# Designing an antibody Fv against CLH_1126

The target was the UPF0297 protein CLH_1126 from Clostridium botulinum.

Target sequence: MSKNIEHTMQFDLNKTKEALTKAILTEVYDSLQQKGYNPINQLVGYLISGDPTYITNYNGARALVRKLERDEILEEVIKSYLEIK

Starting antibody, numbered sequentially along each chain: VH: QITLKESGPTLVKPTQTLTLTCTVSGFSLTEYGVHWIRQPPGKALEWLGVIYSDDDKDYNAAFMSRLTITKDNSKNQVVLTMNNMDPVDTATYYCARFDDSALADDYWGQGTLVTVSS VL: DIQMTQSPSSLSASVGDRVTITCKASQDIYNVLAWYQQKPGKAPKLLIYDASKLHTGVPDRFSGSGYGTDFTFTISSLQPEDIATYFCQQVFRDPFTFGQGTKLEIK

A model of the two together, with the target as the first chain:
Amino acid sequence: MSKNIEHTMQFDLNKTKEALTKAILTEVYDSLQQKGYNPINQLVGYLISGDPTYITNYNGARALVRKLERDEILEEVIKSYLEIK
Amino acid sequence: QITLKESGPTLVKPTQTLTLTCTVSGFSLTEYGVHWIRQPPGKALEWLGVIYSDDDKDYNAAFMSRLTITKDNSKNQVVLTMNNMDPVDTATYYCARFDDSALADDYWGQGTLVTVSS
Amino acid sequence: DIQMTQSPSSLSASVGDRVTITCKASQDIYNVLAWYQQKPGKAPKLLIYDASKLHTGVPDRFSGSGYGTDFTFTISSLQPEDIATYFCQQVFRDPFTFGQGTKLEIK
């Protein structure tokens, strides 16, 4: 039982990175929008500059986005856009 | 050594304003946020709010009408102000360092019990 | 608000036993969960963050696992100094809510 659980969790780690990245970007997008920002502009500003103040603290969004490395975010976005799996 | 210490009154009358000061040492308030958390006797911990390293704030919606968090980076102090205290606000109040890379409260103060009664 | 439900509420075990505590979130919190130890009369101490990563200086007999809504905290071999109440906390969405705690006692 525990060996099968560990194997399943290793396989799920790649899926969980993709899912976590999407979930975090979605929460950040929604928080920025609720605060009246253009969410795409703010996310792009963050990704280019590394300055987390582009991201609102509202609803914990700034801390949440910093959970991901910017290169990891870019990787997932590029894969998604190019439809690479 | 990283430390946080809560200070302020231990007895407050209903309707009065509570002011608690968290004095920190061993880290900079310009680098870490500070959470305020309380624990009513025999109940779960309750997150009250946070002040971030850049002075931005966020409050638990249940308390935000009567809660203010401020800080003075040069004095290593974070201040909690809570208006209109009620006996249900009796709790041990903690300040804790928030590590935003871990998304966790990695160091806590000893806590101070605040009793609200007439 | 995201509710965090811990079980059991209390637990008795012998030194050397494997101890398991669970925490369930009312909504998906992915892996954004911390575990704390609170000994009697002391402040909570961070043990685990990101559901499974040990905080600096924490013995490796402590571990955590889980993703989504169901999380497990394990002590592989209970020691006398592990008498405490253990709490989970979600840190995905404010308010950052805690489980109600699990009081661990030694038989």
């Amino acid at each position: 039982m525990s060996k099968n659980i560990e194997h399943t969790m290793q396989f799920d780690l790649n899926k969980t990175k993709e899912a976590l990245t999407k979930a975090i970007l979605t929460e950040v997008y929604d928080s920025l929008q609720q605060k009246g920002y253009n969410p795409i502009n703010q996310l792009v500003g963050y990704l280019i500059s590394g300055d987390p103040t582009y991201i609102t603290n509202y609803n914990g969004a700034r801390a949440l986005v910093r959970k991901l490395e910017r290169d990891e975010i870019l990787e997932e976005v590029i894969k998604s856009y190019l439809e690479i799996k | 050594q990283i430390t946080l210490k809560e200070s302020g009154p231990t007895l407050v009358k209903p309707t009065q304003t509570l002011t608690l000061t968290c004095t920190v040492s061993g880290f900079s308030l310009t680098e870490y946020g500070v959470h305020w958390i309380r624990q009513p006797p025999g109940k779960a911990l309750e997150w009250l709010g946070v002040i971030y390293s850049d002075d931005d704030k966020d409050y638990n919606a249940a308390f935000m009408s009567r809660l203010t968090i401020t800080k003075d980076n040069s004095k290593n102090q974070v201040v909690l102000t809570m208006n209109n205290m009620d006996p249900v606000d009796t709790a041990t109040y903690y300040c804790a360092r928030f590590d935003d890379s871990a998304l966790a409260d990695d160091y806590w103060g000893q806590g101070t019990l605040v009793t609200v009664s007439s | 608000d995201i509710q965090m439900t811990q079980s059991p509420s209390s637990l008795s075990a012998s030194v050397g036993d494997r101890v398991t505590i669970t925490c369930k979130a009312s909504q998906d919190i992915y892996n954004v969960l911390a575990w704390y130890q609170q000994k009697p009369g002391k402040a909570p101490k961070l043990l685990i963050y990101d559901a499974s990563k040990l905080h600096t200086g924490v013995p490796d007999r402590f571990s955590g696992s889980g993703y989504g809504t169901d999380f497990t905290f394990t002590i592989s071999s209970l020691q006398p100094e592990d008498i405490a109440t253990y709490f989970c906390q979600q840190v995905f969405r404010d308010p950052f809510t805690f489980g109600q705690g699990t009081k661990l006692e030694i038989k």

Every structure and binding outcome described here was computed, and none was measured in an experiment.

## CDR-H2 and the light-chain loops

Trial 1 made heavy Asp56Asn/Asp58Ser in CDR-H2. The starting antibody could not be placed reliably on the target, so its residues had no known partners. For this variant, binding was expected to be on par with the start. Removing two negative charges left the placement uncertain, and the start remained the best design so far.

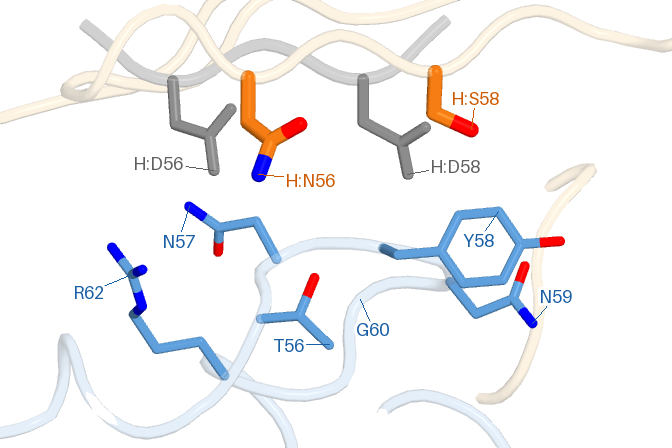
Heavy Asp56Asn/Asp58Ser near target Asn57, Tyr58 and Asn59, with old side chains in gray, new ones in orange and target residues in blue. Here and below, any dashes link polar atoms that lie close in one sampled model; only those that persist from model to model count as bonds in the text.

Trial 2 combined heavy Tyr52Arg/Asp58Arg with light Asp94Glu in CDR-L3. The variant was predicted to bind less avidly than the start. CDR-H2 became more positive, but without a dependable structure the loss could not be traced to that change.

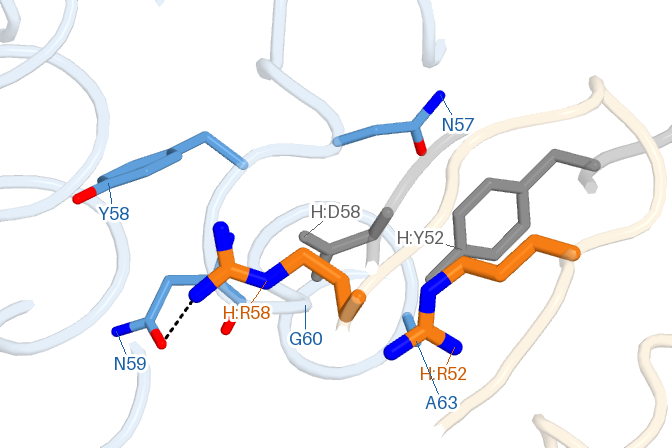
Heavy Tyr52Arg/Asp58Arg with target Asn57 through Gly60 and Ala63.

Trial 3 joined heavy Asp54Ser in CDR-H2 to light Phe92Ile/Arg93Ser in CDR-L3. The thing to know about this set was that it weakened the predicted interaction. Two charges and an aromatic ring were removed together, and no trustworthy contacts showed which mattered.

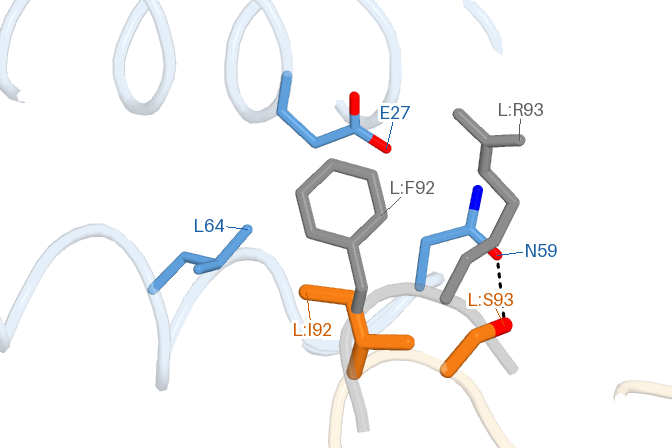
Light Phe92Ile/Arg93Ser with target Glu27, Asn59 and Leu64.

Trial 4 paired heavy Asp56Ser with light Tyr30Trp/Asp50Trp, in CDR-L1 and CDR-L2. When these replacements were modeled, the complex was destabilized relative to the start. Tryptophan offers a broad packing surface, yet adding two produced no settled binding mode.

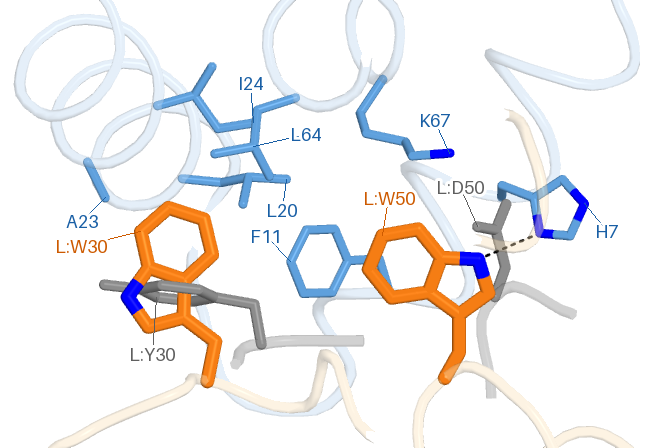
Light Tyr30Trp/Asp50Trp with target residues including Leu20, Ala23 and Lys67.

## CDR-L3 and the heavy-chain loops

Trial 5 made heavy Asp100Glu, lengthening an acid in CDR-H3, together with light Arg93Leu. The pair seemed to leave predicted affinity slightly lower than the start's. The antibody's position stayed unresolved, and so did the cause.

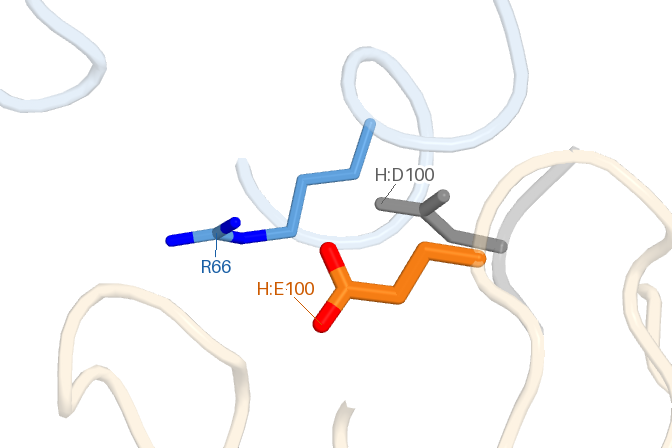
Heavy Asp100Glu near target Arg66, with the old binder superimposed on the new pose.

Trial 6 exchanged two charged residues through heavy Asp56Leu and light Arg93His. For this variant, binding was expected to be weaker than the start's. The model was too uncertain to suggest why.

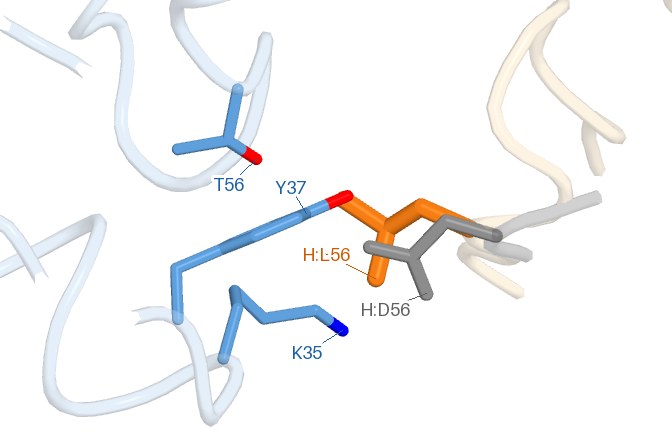
Heavy Asp56Leu near target Lys35, Tyr37 and Thr56, with the old binder superimposed on the new pose.

Trial 7 combined heavy Asp99Ser/Asp100Glu with light Asp94Ile. The variant was predicted to bind slightly less avidly than the start. It carried two fewer acids, but offered no reliable interface to interpret.

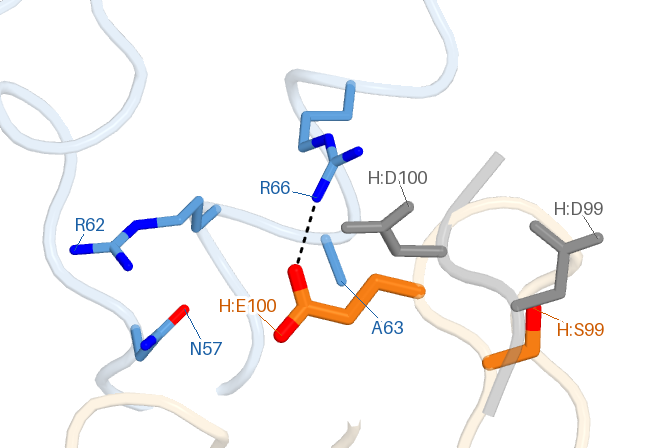
Heavy Asp99Ser/Asp100Glu with target Asn57, Arg62, Ala63 and Arg66.

Trial 8 introduced heavy Asp100Val and light Arg93Asn/Asp94Tyr. Neutralizing these three side chains weakened the modeled interaction. No convincing pose emerged to explain it, and the start was still the best design so far.

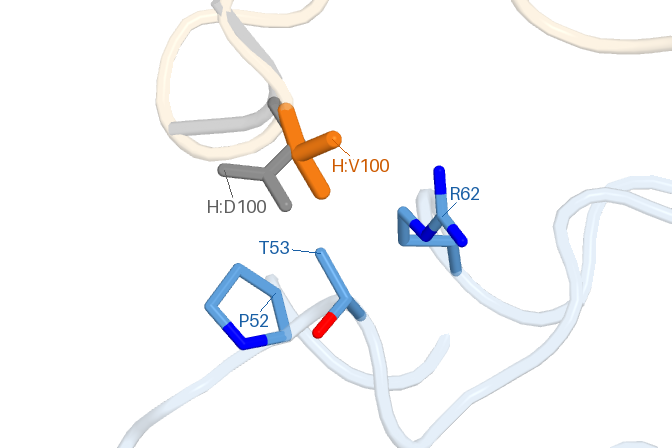
Heavy Asp100Val near target Pro52, Thr53 and Arg62, with the old binder superimposed on the new pose.

Trial 9 paired heavy Asp100Glu with light Asp94Gln. When the pair was modeled, the complex was greatly stabilized and took on a well-defined pose. Heavy Glu100 lay against target Ala63 and formed a salt bridge with target Arg66, both helical residues, while light Gln94 rested on target Asn59 in the preceding loop.

Glutamate's extra methylene may have helped it reach the arginine, and a neutral amide may have suited the loop. However, heavy Glu100 had also appeared in trials 5 and 7, so it did not guarantee a gain, and neither replacement was tested alone. Both were carried forward.

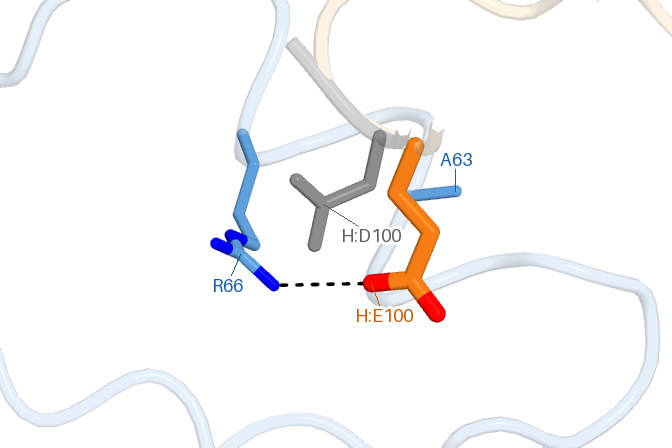
Heavy Asp100Glu with target Ala63 and Arg66.

Trial 10 made heavy Asp54Thr and light Gln94Ser. The aspartate had formed a hydrogen bond with target Asn57 and a salt bridge with target Arg62, while the glutamine had touched target Asn59. Predicted affinity appeared far lower than that of the best design so far, and the pose became uncertain again. Threonine cannot form a salt bridge and serine offers less packing surface, so either could have contributed.

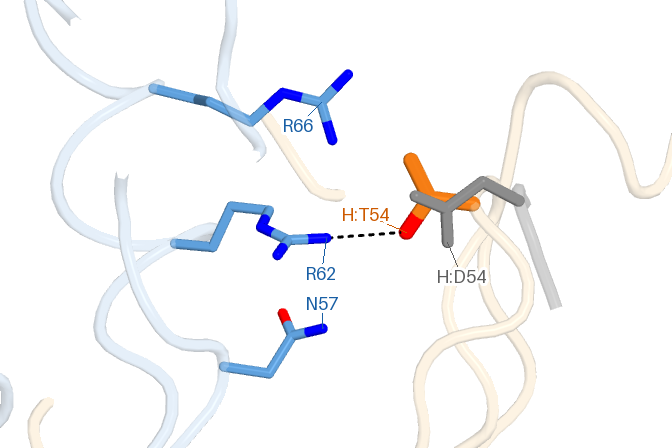
Heavy Asp54Thr near target Asn57, Arg62 and Arg66, with the old binder superimposed on the new pose.

## Around CDR-L3 and CDR-L1

Trial 11 tested light Phe96Tyr, at a CDR-L3 position with no persistent target contact. For this variant, binding was expected to be stronger than for the best design so far. The tyrosine only grazed target Gly60. Its hydroxyl may have suited the polar backbone nearby, though so faint a contact hardly explained the gain. The replacement was kept.

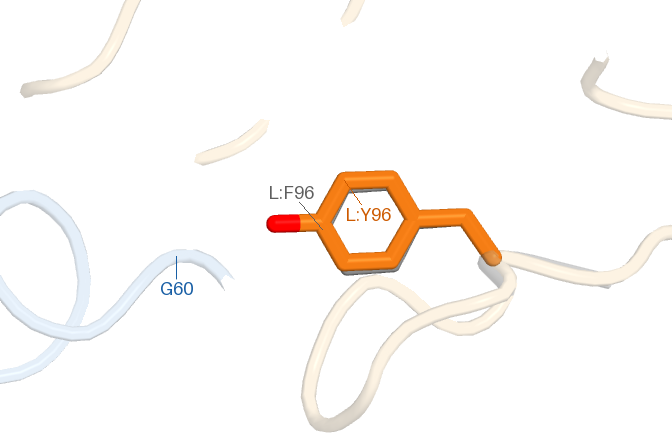
Light Phe96Tyr with target Gly60.

Trial 12 combined heavy Asp99Ser with light Tyr30Thr/Val91Leu. Light Tyr30 had covered target Ala19, Leu20 and Ala23 along a helix, while the other two had no lasting target partners. The variant was predicted to bind more avidly than the best design so far, and all three replacements were retained.

Light Thr30 touched only target Leu20, and heavy Ser99 and light Leu91 still lacked steady contacts. Light Tyr67, in the framework, moved its hydrogen bond from the backbone of target Thr16 to that of Leu20. The smaller threonine may have let the helix settle differently, or the other replacements may have adjusted the antibody's loops, but their effects could not be separated.

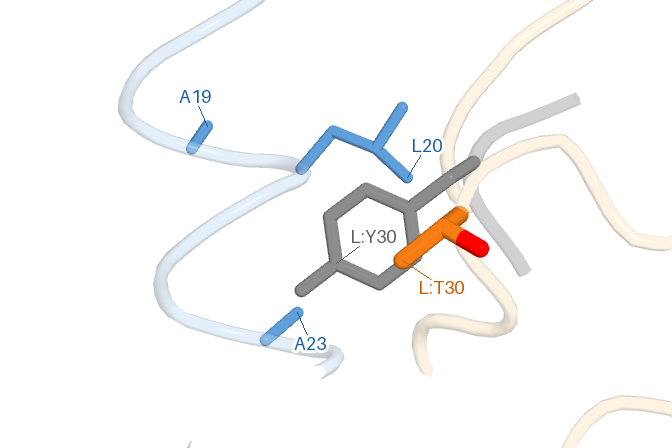
Light Tyr30Thr with target Ala19, Leu20 and Ala23.

## The target loop from Asn57 to Gly60

Trial 13 made heavy Asp54Lys and light Val32Leu/Gln94Thr. Heavy Asp54 had engaged target Asn57 and Arg62, light Val32 had touched target Lys67, and light Gln94 had met target Asn59. The main finding was a greatly weakened predicted interaction relative to the best design so far.

Both light positions kept their partners, and light Thr94 added a backbone-to-backbone hydrogen bond with target Asn59. Heavy Lys54, however, held no steady contact, and heavy Tyr52 and Asp58 lost target Asn57 and Tyr58, respectively. Reversing a charge beside target Arg62 was a plausible cause, even though heavy Asp56 took over the salt bridge.

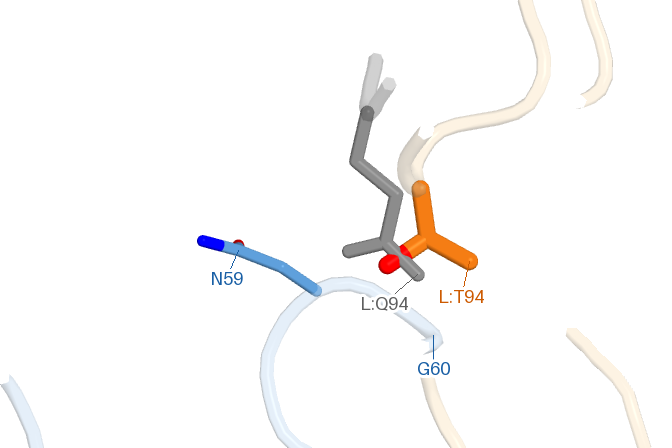
Light Gln94Thr with target Asn59 and Gly60.

Trial 14 tested light Gln94His alone, again changing the residue against target Asn59. When it was modeled, the complex was about as stable as with the best design so far. Histidine contacted target Asn59 and Gly60 and formed hydrogen bonds to the backbone of each. Meanwhile, heavy Tyr52 and Asp54 lost their hydrogen bonds to target Asn57, and light Phe92 left target Ala23. Gains and losses may have canceled, and glutamine stayed.

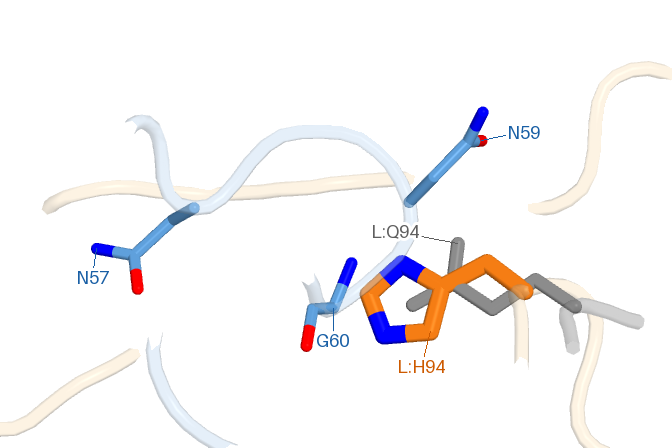
Light Gln94His with target Asn57, Asn59 and Gly60.

Trial 15 made light Gln94Glu, turning the amide beside target Asn59 into an acid of similar size. This seemed to leave predicted affinity lower than that of the best design so far. Glutamate made the same local contacts as histidine, and the light chain gained contacts with target Phe11 and Asp12, but heavy Tyr52 and Asp56 lost their hydrogen bonds to target Asn57. The cost of partly burying a negative charge may have explained why glutamate fared worse than glutamine or histidine.

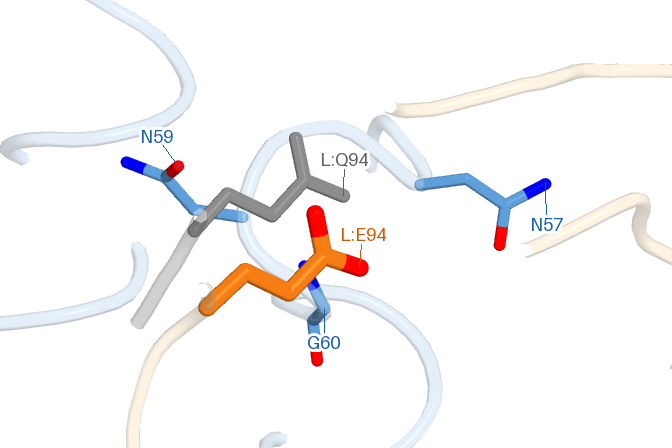
Light Gln94Glu with target Asn57, Asn59 and Gly60.

## The target helices

Trial 16 introduced light Thr30Val/Asn31Val/Phe92Gln. The threonine had touched target Leu20, the asparagine had hydrogen-bonded to target Lys67, and the phenylalanine had lain across target Ala23, Glu27 and Leu64. The variant was predicted to bind far less avidly than the best design so far.

Both new valines met target Leu20, but light Gln92 merely brushed the surface the ring had covered. Target Lys67 lost its hydrogen bond from light position 31 and its contact with light Val32. The added nonpolar contacts probably could not repay the loss of aromatic packing and a specific polar bond.

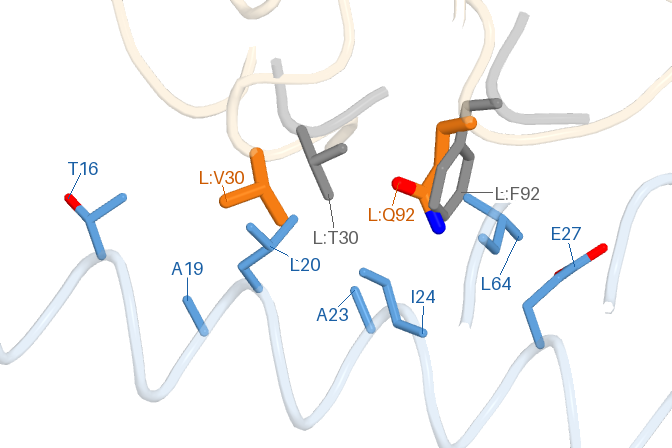
Light Thr30Val/Phe92Gln with target residues including Leu20, Ala23, Glu27 and Leu64.

Trial 17 introduced heavy Asp54Trp/Glu100Trp/Leu103Phe. The two acids had paired with target Arg62 and Arg66, and the leucine had nestled against target Ala63, Leu64 and Lys67. For this variant, binding was expected to be far weaker than for the best design so far.

Heavy Phe103 kept the leucine's partners and the tryptophans leaned on the arginines, but both original salt bridges disappeared, as did the hydrogen bonds from heavy positions 52 and 54 to target Asn57. A new bridge from heavy Asp56 to target Arg62 apparently did not compensate. Aromatic bulk seemed a poor substitute for charge pairing, although no replacement was isolated.

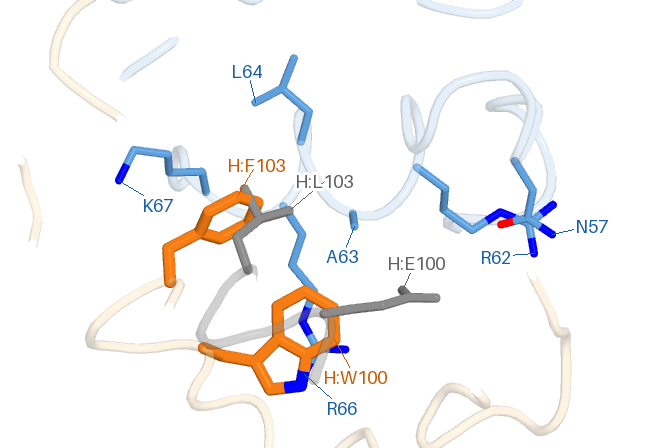
Heavy Glu100Trp/Leu103Phe with target residues including Ala63, Leu64, Arg66 and Lys67.

## The whole interface

The best design overall came from trial 12 and was predicted to bind far better than the start, with a confidently modeled interface. It carried heavy Asp99Ser/Asp100Glu and light Tyr30Thr/Val91Leu/Asp94Gln/Phe96Tyr.

Final sequences: VH: QITLKESGPTLVKPTQTLTLTCTVSGFSLTEYGVHWIRQPPGKALEWLGVIYSDDDKDYNAAFMSRLTITKDNSKNQVVLTMNNMDPVDTATYYCARFSESALADDYWGQGTLVTVSS VL: DIQMTQSPSSLSASVGDRVTITCKASQDITNVLAWYQQKPGKAPKLLIYDASKLHTGVPDRFSGSGYGTDFTFTISSLQPEDIATYFCQQLFRQPYTFGQGTKLEIK

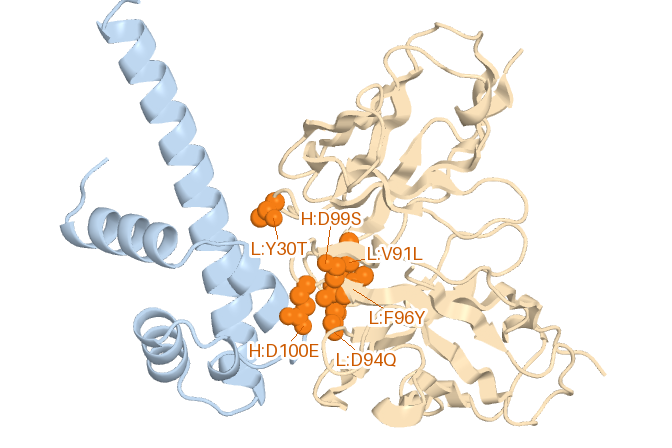
The final complex, with the target in pale blue, the binder in pale orange and side chains that differ from the start as orange spheres.

The predictions favored acids facing the target's basic helix, with heavy Asp54, heavy Glu100 and light Asp50 paired to target Arg62, Arg66 and Lys67, respectively. Light Arg93 supplied the opposite charge for target Glu27. Nonpolar packing around target Ala63, Leu64 and Ala23 came from heavy Phe98 and Leu103 and light Phe92. Heavy Tyr52, Asp54, Asp56 and Asp58 hydrogen-bonded to the target loop, light Asn31 and Val32 held target Lys67, and light Thr30 and Tyr67 met target Leu20.

Single replacements gave the clearest guidance, favoring tyrosine over phenylalanine at light 96, and glutamine or histidine over glutamate at light 94. Less directly, the combined replacements argued against trading the acids at heavy 54 and 100 for uncharged or basic side chains, removing the ring at light 92, or making light 31 nonpolar.